# Side-chain substitutions in a minibinder against retinoid-binding protein 7

The target was retinoid-binding protein 7 from therian mammals, a member of the intracellular lipid-binding protein family. Its site comprised a largely hydrophobic helical surface and neighbouring loops, with charged residues at the edges.

Target sequence: MPADLSGTWNLLSSDNFEGYMLALGIDFATRKIAKLLKPQKVIEQNGDSFTIQTCSSLRNYLVKFKVGEEFEEDNKGLDNRKCTSLVTWENDKLTCVQRGEKKNRGWSHWIEGDQLHLEMFCEGQVCKQTFQRA

Starting 90-residue binder: PSEEYYEKAEELEKDSIEHFEEEAAEDLKSLLKSFKKFIKALSSGDASKEDKEDFADKIASLYEKYEDNEDAQAFILKAFEFFEELLEDN

Folding the sequences together gives this model.
């Protein structure tokens, strides 16, 4: 049985979000504000179907997918790139490969103890975040 | 030119500033004054990269200063939204 990531999750820690945003080409002004935000993630998981919302004072982002099925992802509000994305389970990590202009772009979400962990990667940069249940 | 954004700043100040305590009101008025100055510089072709960065720094500094003042943060983010729209239009 795959891990259950469902819940409302508040940001607890963030490492190298600046490097990740630079790799995406996010402008200076947006990076200054985005580093100060404390987003909330709301994950709904029903079998292989997911809805992940990332909510902050500045922007809200929503993605819906079914594990194993490619989908078109519109990163409007982040770097505004469209990706052909595929999410799979890699062990207990929900892992996305985001194919498009940027190389080695993707993310992984997983549970360790009571925390949700997120790694976001783009080219040579990795951002590591942890979240606590709301 | 950029008269739309000047009007947006004037409306934001007019509609919201009276609801803040003196220190916050002063800081937020200063922010809008800086934004209006930036609009003028951009319209005349005199806005530098440093001018853009300085305004972004002021936004971030005030956002952090007022981290416990939800209304002030909403005001600041609205000003940031106008700034982003202005840059996209020019």
């Amino acid at each position: 049985m795959p891990a259950d990531l469902s819940g409302t999750w508040n940001l607890l820690s963030s490492d190298n979000f600046e490097g990740y945003m630079l790799a995406l080409g996010i402008d200076f002004a947006t990076r200054k504000i985005a580093k100060l935000l404390k987003p909330q993630k709301v994950i709904e998981q029903n079998g292989d179907s997911f809805t992940i919302q990332t909510c902050s004072s500045l922007r809200n982002y929503l993605v819906k997918f079914k594990v194993g099925e490619e989908f078109e992802e519109d990163n409007k509000g982040l770097d505004n790139r469209k990706c052909t994305s595929l999410v799979t389970w890699e062990n207990d990590k929900l892992t996305c490969v985001q194919r498009g202009e940027k190389k080695n772009r993707g993310w992984s979400h997983w549970i360790e103890g009571d925390q949700l962990h997120l790694e976001m990667f783009c080219e040579g940069q990795v951002c590591k975040q942890t979240f606590q249940r709301a | 030119p950029s008269e739309e954004y000047y009007e947006k700043a004037e409306e934001l100040e007019k509609d919201s500033i009276e609801h803040f305590e003196e220190e916050a009101a002063e800081d937020l008025k200063s922010l809008l004054k800086s934004f209006k100055k930036f609009i003028k510089a951009l319209s005349s072709g005199d806005a530098s990269k440093e001018d853009k960065e300085d305004f972004a720094d002021k936004i971030a500094s005030l956002y952090e200063k007022y981290e416990d003042n939800e209304d002030a943060q909403a005001f600041i983010l609205k000003a940031f939204e106008f700034f982003e729209e202005l840059l996209e239009d020019n």

Binder helix 3 initially lay against target Phe28, Ala29, Lys32, Ile33 and Leu36, while helix 4 met target Ala29, Ile33, Ser57, Leu58 and Arg59. All structures and binding effects described here were computed, not measured. At each step, a script made substitutions in the working design, the best one found up to that point.

## Step 1: L77M+F80I+E84D

Predicted affinity fell sharply with L77M+F80I+E84D, and the starting design was retained. Binder Leu77 had rested on target Ser57 and Leu58, Phe80 had covered target Ala29, Ile33 and Leu58, and Glu84 had formed a salt bridge with target Arg59. The variant could not be placed reliably. Disturbed helix 4 packing was a plausible cause, but no single substitution could be blamed.

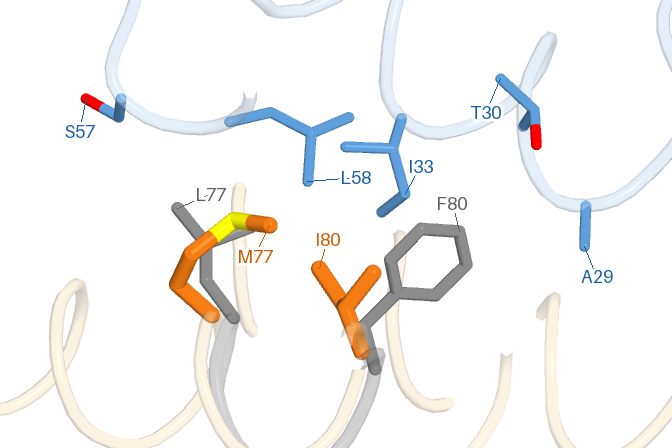
F80I and L77M overlaid on the earlier pose, with old side chains in gray, new ones in orange, and target Ala29, Thr30, Ile33, Ser57 and Leu58 in blue. Dashes in these pictures mark polar contacts in a single prediction; the discussion ignores those that don't recur across predictions.

## Step 2: A60R+L77F

A60R+L77F caused a large fall in predicted affinity and was discarded. Binder Ala60 had sat against target Lys32, and binder Leu77 against the target loop at Ser57 and Leu58. No dependable binding mode emerged. Arginine might have repelled the lysine, or phenylalanine might have crowded the loop.

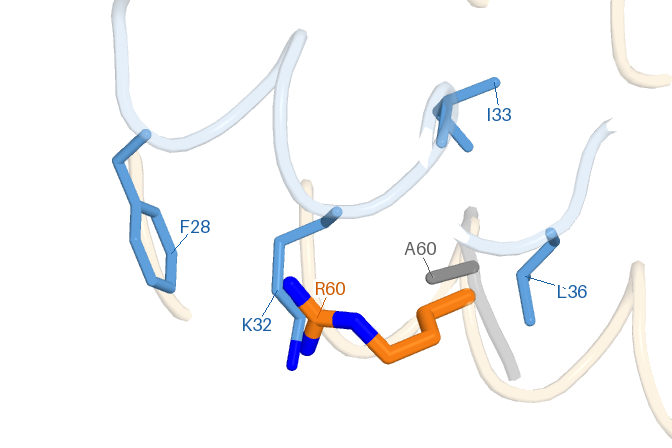
A60R overlaid on the earlier pose, beside target Phe28, Lys32, Ile33 and Leu36.

## Step 3: A74K

A74K left predicted affinity essentially unchanged and was not kept. Neither side chain made steady contact with the target. Elsewhere in this model, binder Glu84 came close to the similarly negative target Asp27.

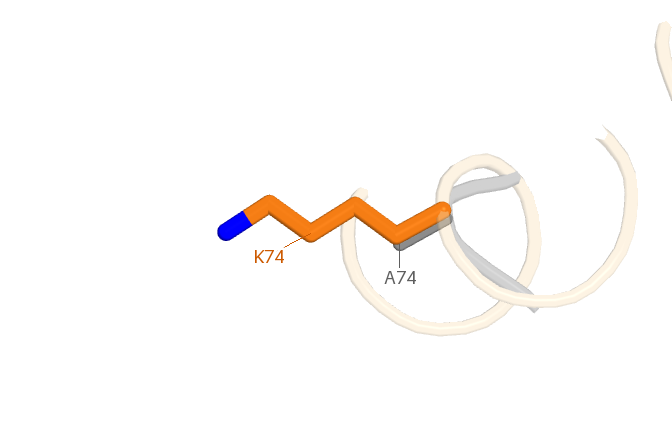
A74K, with no target residue near enough to be drawn.

## Step 4: Y63F+F83A

With Y63F+F83A, predicted affinity fell, so the pair was dropped. Binder Tyr63 had packed against target Leu36, whereas binder Phe83 had only grazed target Ala29. One substitution removed a hydroxyl and the other an entire ring, but the resulting complex was uncertain and their effects could not be separated.

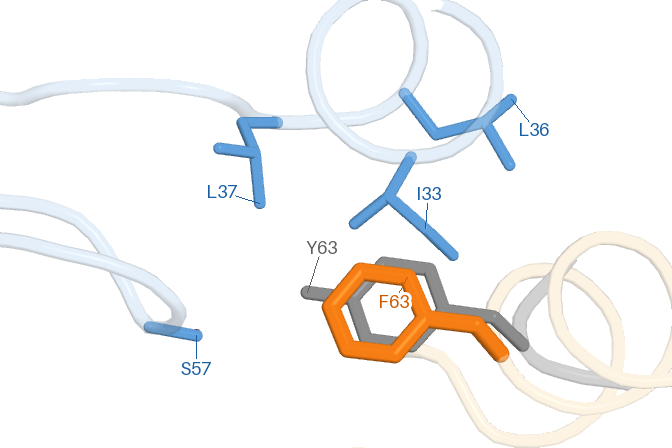
Y63F with target Ile33, Leu36, Leu37 and Ser57.

## Step 5: A56V+E64P+F83K

The combination A56V+E64P+F83K lowered predicted affinity greatly and was set aside. Binder Ala56 had touched target Phe28 and Ala29, Glu64 had lain against target Leu36, and Phe83 had brushed target Ala29. The new contacts could not be assigned with confidence. Proline lacks a backbone amide hydrogen and might have distorted helix 3, although it was not tested alone.

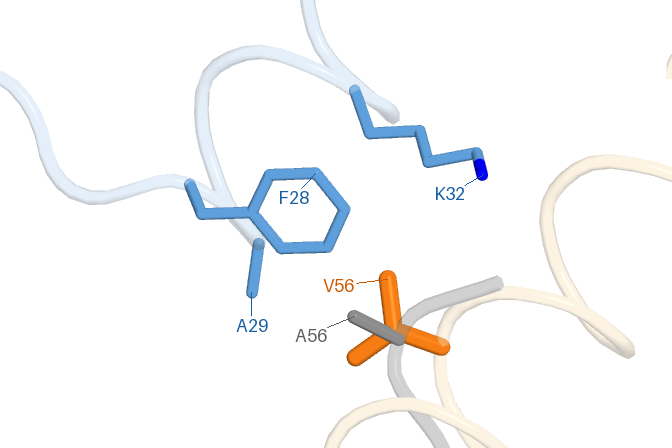
A56V with target Phe28, Ala29 and Lys32.

## Step 6: A56V

On its own, A56V raised predicted affinity and entered the working design. Where alanine had contacted target Phe28 and Ala29, valine contacted Ala29 and Lys32. Its two extra carbons probably helped it reach the aliphatic stem of the lysine. This result pointed to E64P, F83K or their combination with valine as the source of the preceding fall.

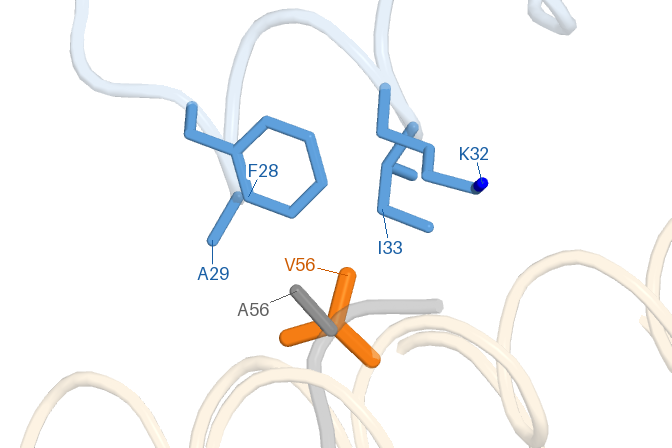
A56V with target Phe28, Ala29, Lys32 and Ile33.

## Step 7: K40R+E84K

Predicted affinity fell steeply after K40R+E84K, and the working design stood. Binder Lys40, on helix 2, had had no stable target contact, while binder Glu84 had hydrogen-bonded to target Thr30 and paired with target Arg59. Without a trustworthy model of the complex, the fall could not be traced to either substitution.

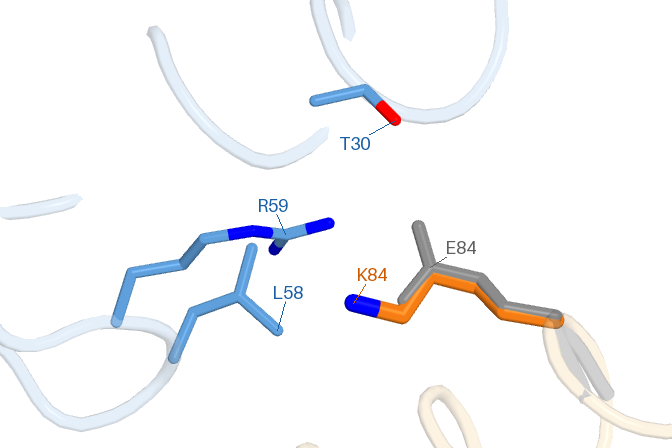
E84K overlaid on the earlier pose, near target Thr30, Leu58 and Arg59.

## Step 8: F80N

F80N produced a large fall in predicted affinity and was rejected. The binder's phenyl ring had spanned target Ala29, Ile33 and Leu58, and the variant had no well-defined placement. A small polar amide was presumably a poor cover for this hydrophobic patch.

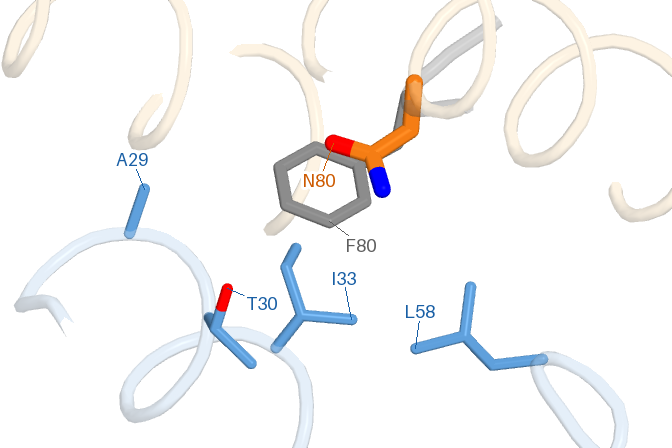
F80N with target Ala29, Thr30, Ile33 and Leu58.

## Step 9: Y6L+D46K+L77I

Predicted affinity rose with Y6L+D46K+L77I, and all three were carried forward. Binder positions 6, in helix 1, and 46, in a loop, had no lasting target contact before or after. Ile77 kept the leucine's packing against target Ser57 and Leu58, and binder Tyr63 gained a hydrogen bond to that serine. The β-branched isoleucine may have adjusted the fit against the loop, but the other substitutions could also have contributed.

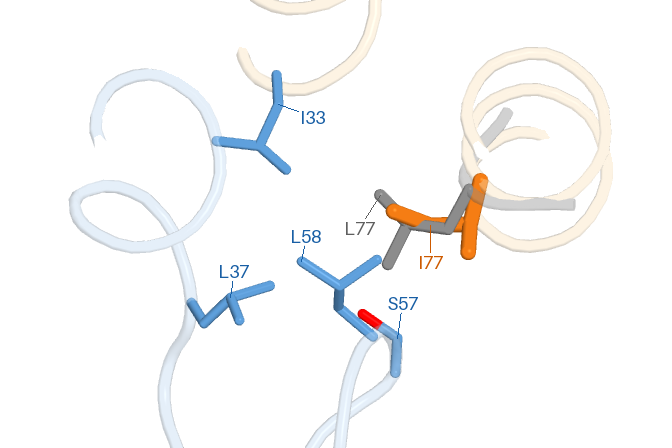
L77I with target Ile33, Leu37, Ser57 and Leu58.

## Step 10: S61A+E84K

S61A+E84K brought a rise in predicted affinity, and both joined the working design. Binder position 61 engaged no target residue steadily in either form. At binder position 84, glutamate's salt bridge to target Arg59 gave way to a lysine salt bridge with target Asp27 and a hydrogen bond to target Thr30. This edge of the site thus offered a partner for either charge.

The new pairing, alanine's preference for helices, or both might have helped. E84K had also been part of the fall in step 7, so its companion substitution or the surrounding sequence evidently mattered.

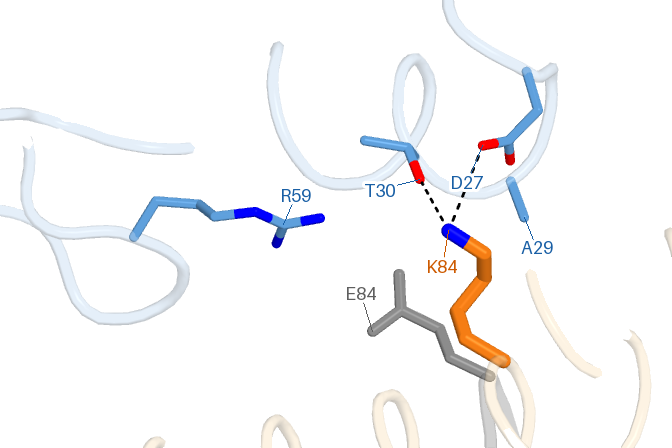
E84K with target Asp27, Ala29, Thr30 and Arg59.

## Step 11: F75H

F75H sharply lowered predicted affinity and was not adopted. Neither residue contacted the target consistently, so the interface offered no explanation. The more polar histidine may have weakened the binder's own packing around helix 4.

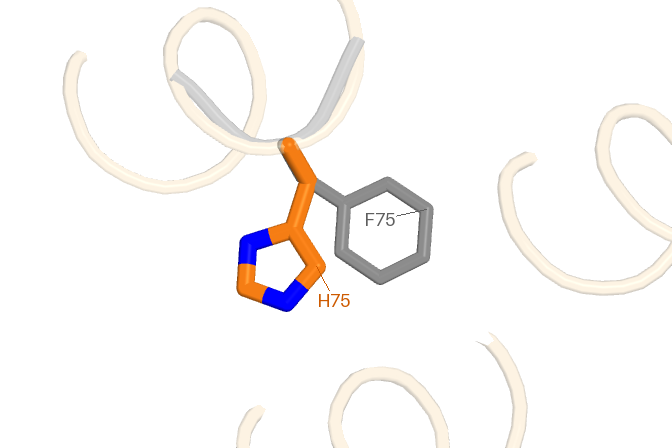
F75H with the old binder overlaid on the new pose and no target residue close enough to draw.

## Step 12: D57W+A60L

A large fall in predicted affinity followed D57W+A60L, which was discarded. Binder Asp57 had formed a salt bridge with target Lys32, whereas tryptophan found no steady partner. Binder Leu60 reached beyond target Lys32 to Ile33 and Leu36, but binder Val56 lost its contact with that lysine. The added hydrophobic contact apparently either failed to offset the lost charge pair or itself crowded the interface.

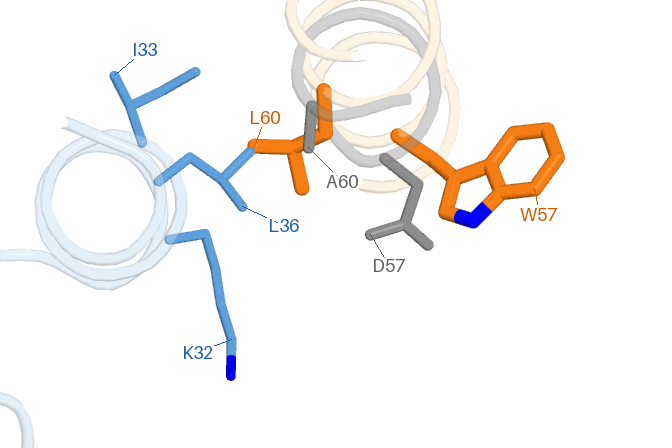
A60L and D57W with target Lys32, Ile33 and Leu36.

## Step 13: E70P

Predicted affinity held about level with E70P, and glutamate was retained. Binder position 70 had no persistent target contact in either design. It lay near the start of helix 4, and proline is generally easier to accommodate in a helix's first turn.

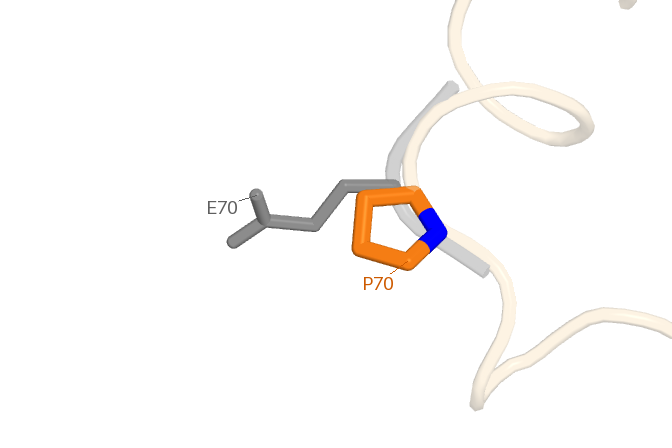
E70P, with no target residue within drawing range.

## Step 14: F80W

F80W lowered predicted affinity and was not kept. Tryptophan preserved the phenylalanine's contacts with target Ala29, Ile33 and Leu58, adding packing against target Thr30 and a hydrogen bond to the Ala29 backbone. These additions did not explain the fall, although the larger ring may have fitted with some strain.

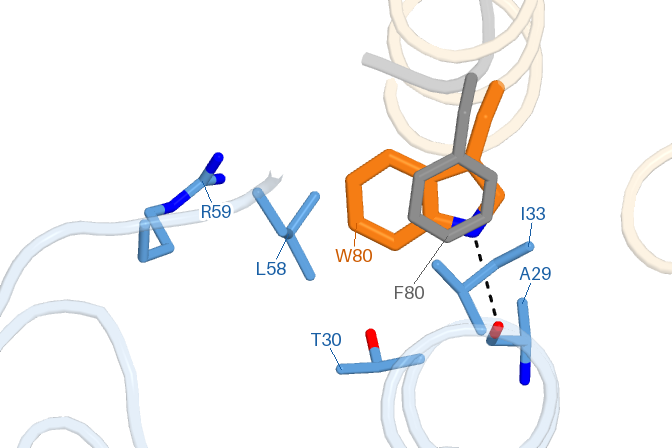
F80W with target Ala29, Thr30, Ile33, Leu58 and Arg59.

## Step 15: Q73M

After Q73M, predicted affinity fell, leaving the working design as it was. Binder Gln73 had made no steady target contact. Methionine lightly touched target Ser57, and binder Tyr63 gained packing against target Ile33. The new contacts gave no clear reason for the decline.

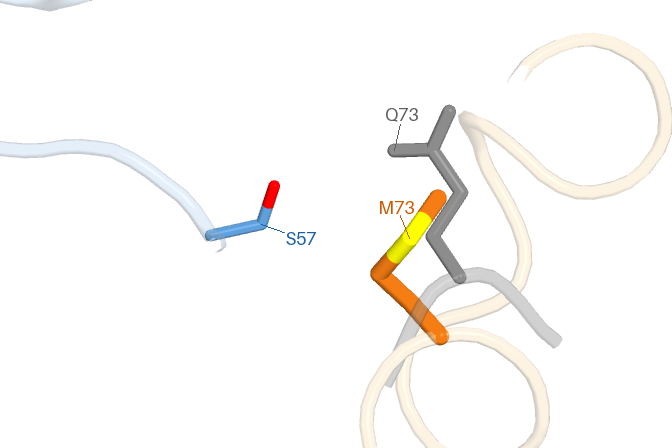
Q73M beside target Ser57.

## Step 16: Y63N

Y63N drove predicted affinity far down and was rejected. Binder Tyr63 had lain against target Leu36 and Leu37 while hydrogen-bonding to target Ser57. No reliable complex was obtained with asparagine, which was probably too short and polar to serve both roles.

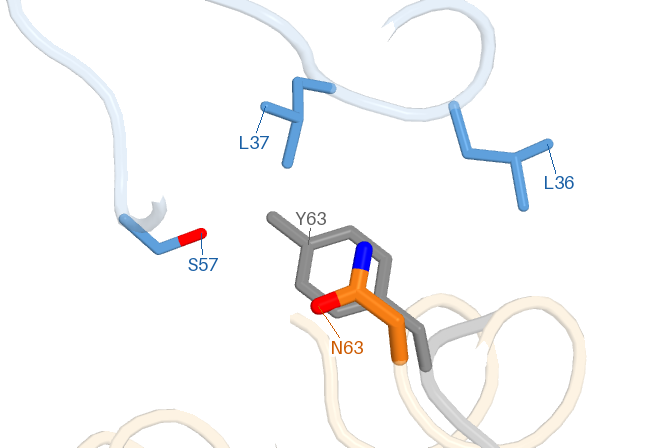
Y63N with target Leu36, Leu37 and Ser57.

## Step 17: P1G

Predicted affinity fell greatly with P1G, so proline stayed. This N-terminal binder residue had had no stable contact with the target, yet the variant could not be positioned convincingly. The contacts did not account for this result.

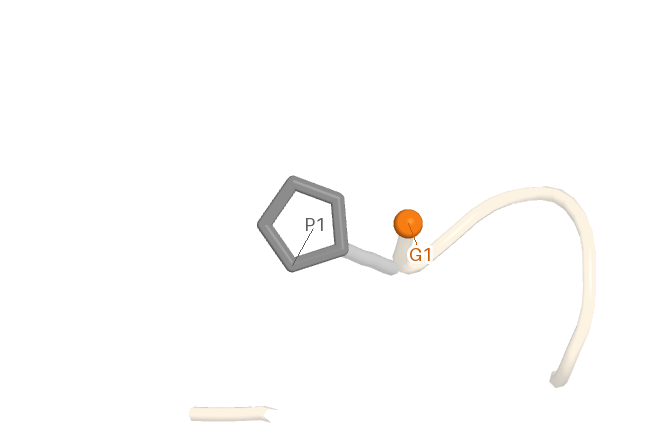
P1G, with no target residue close enough to appear.

## The final design

The best design overall came from step 10 and carried Y6L+D46K+A56V+S61A+L77I+E84K. Its predicted affinity was far above that of the start, and its interface was modelled with confidence.

Final sequence: PSEEYLEKAEELEKDSIEHFEEEAAEDLKSLLKSFKKFIKALSSGKASKEDKEDFVDKIAALYEKYEDNEDAQAFIIKAFEFFKELLEDN

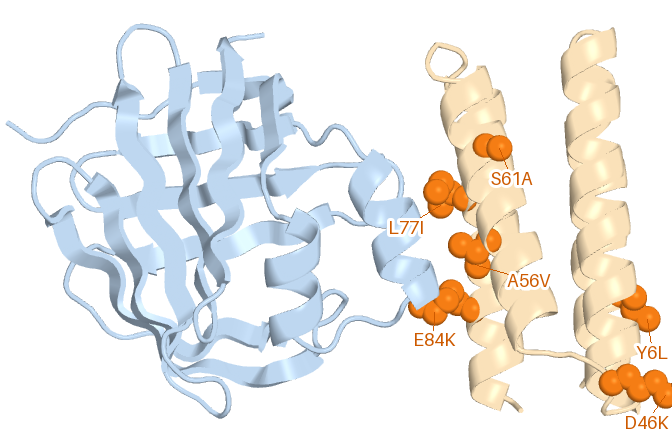
The final complex, with the target in pale blue, the binder in pale orange and side chains that differ from the start as orange spheres.

## What the target wanted from a binder

The predictions favored a hydrophobic centre bordered by matched charges. On binder helix 3, this meant valine at 56 against target Phe28, Ala29 and Lys32, with acidic Asp57 and small Ala60 meeting the same lysine. Binder Tyr63 supplied a ring for target Leu36 and Leu37 and a hydroxyl for target Ser57, while binder Glu53 and Glu64 rested on target Phe28 and Leu36, respectively.

On helix 4, the favored design had aliphatic Ile77 against target Ser57 and Leu58, Phe80 across target Ala29, Ile33 and Leu58, and Lys84 reaching target Asp27 and Thr30. Of the retained substitutions, only A56V was tested alone.

The predictions argued against asparagine at binder position 63 or 80, tryptophan at 80 and methionine at 73. From combined substitutions, and so less certainly, they also disfavored bulk at 60, loss of the acid at 57 and proline at 64. Binder Phe75 and Pro1 were worth preserving despite lacking steady target contacts, and extra contacts alone did not ensure higher predicted affinity.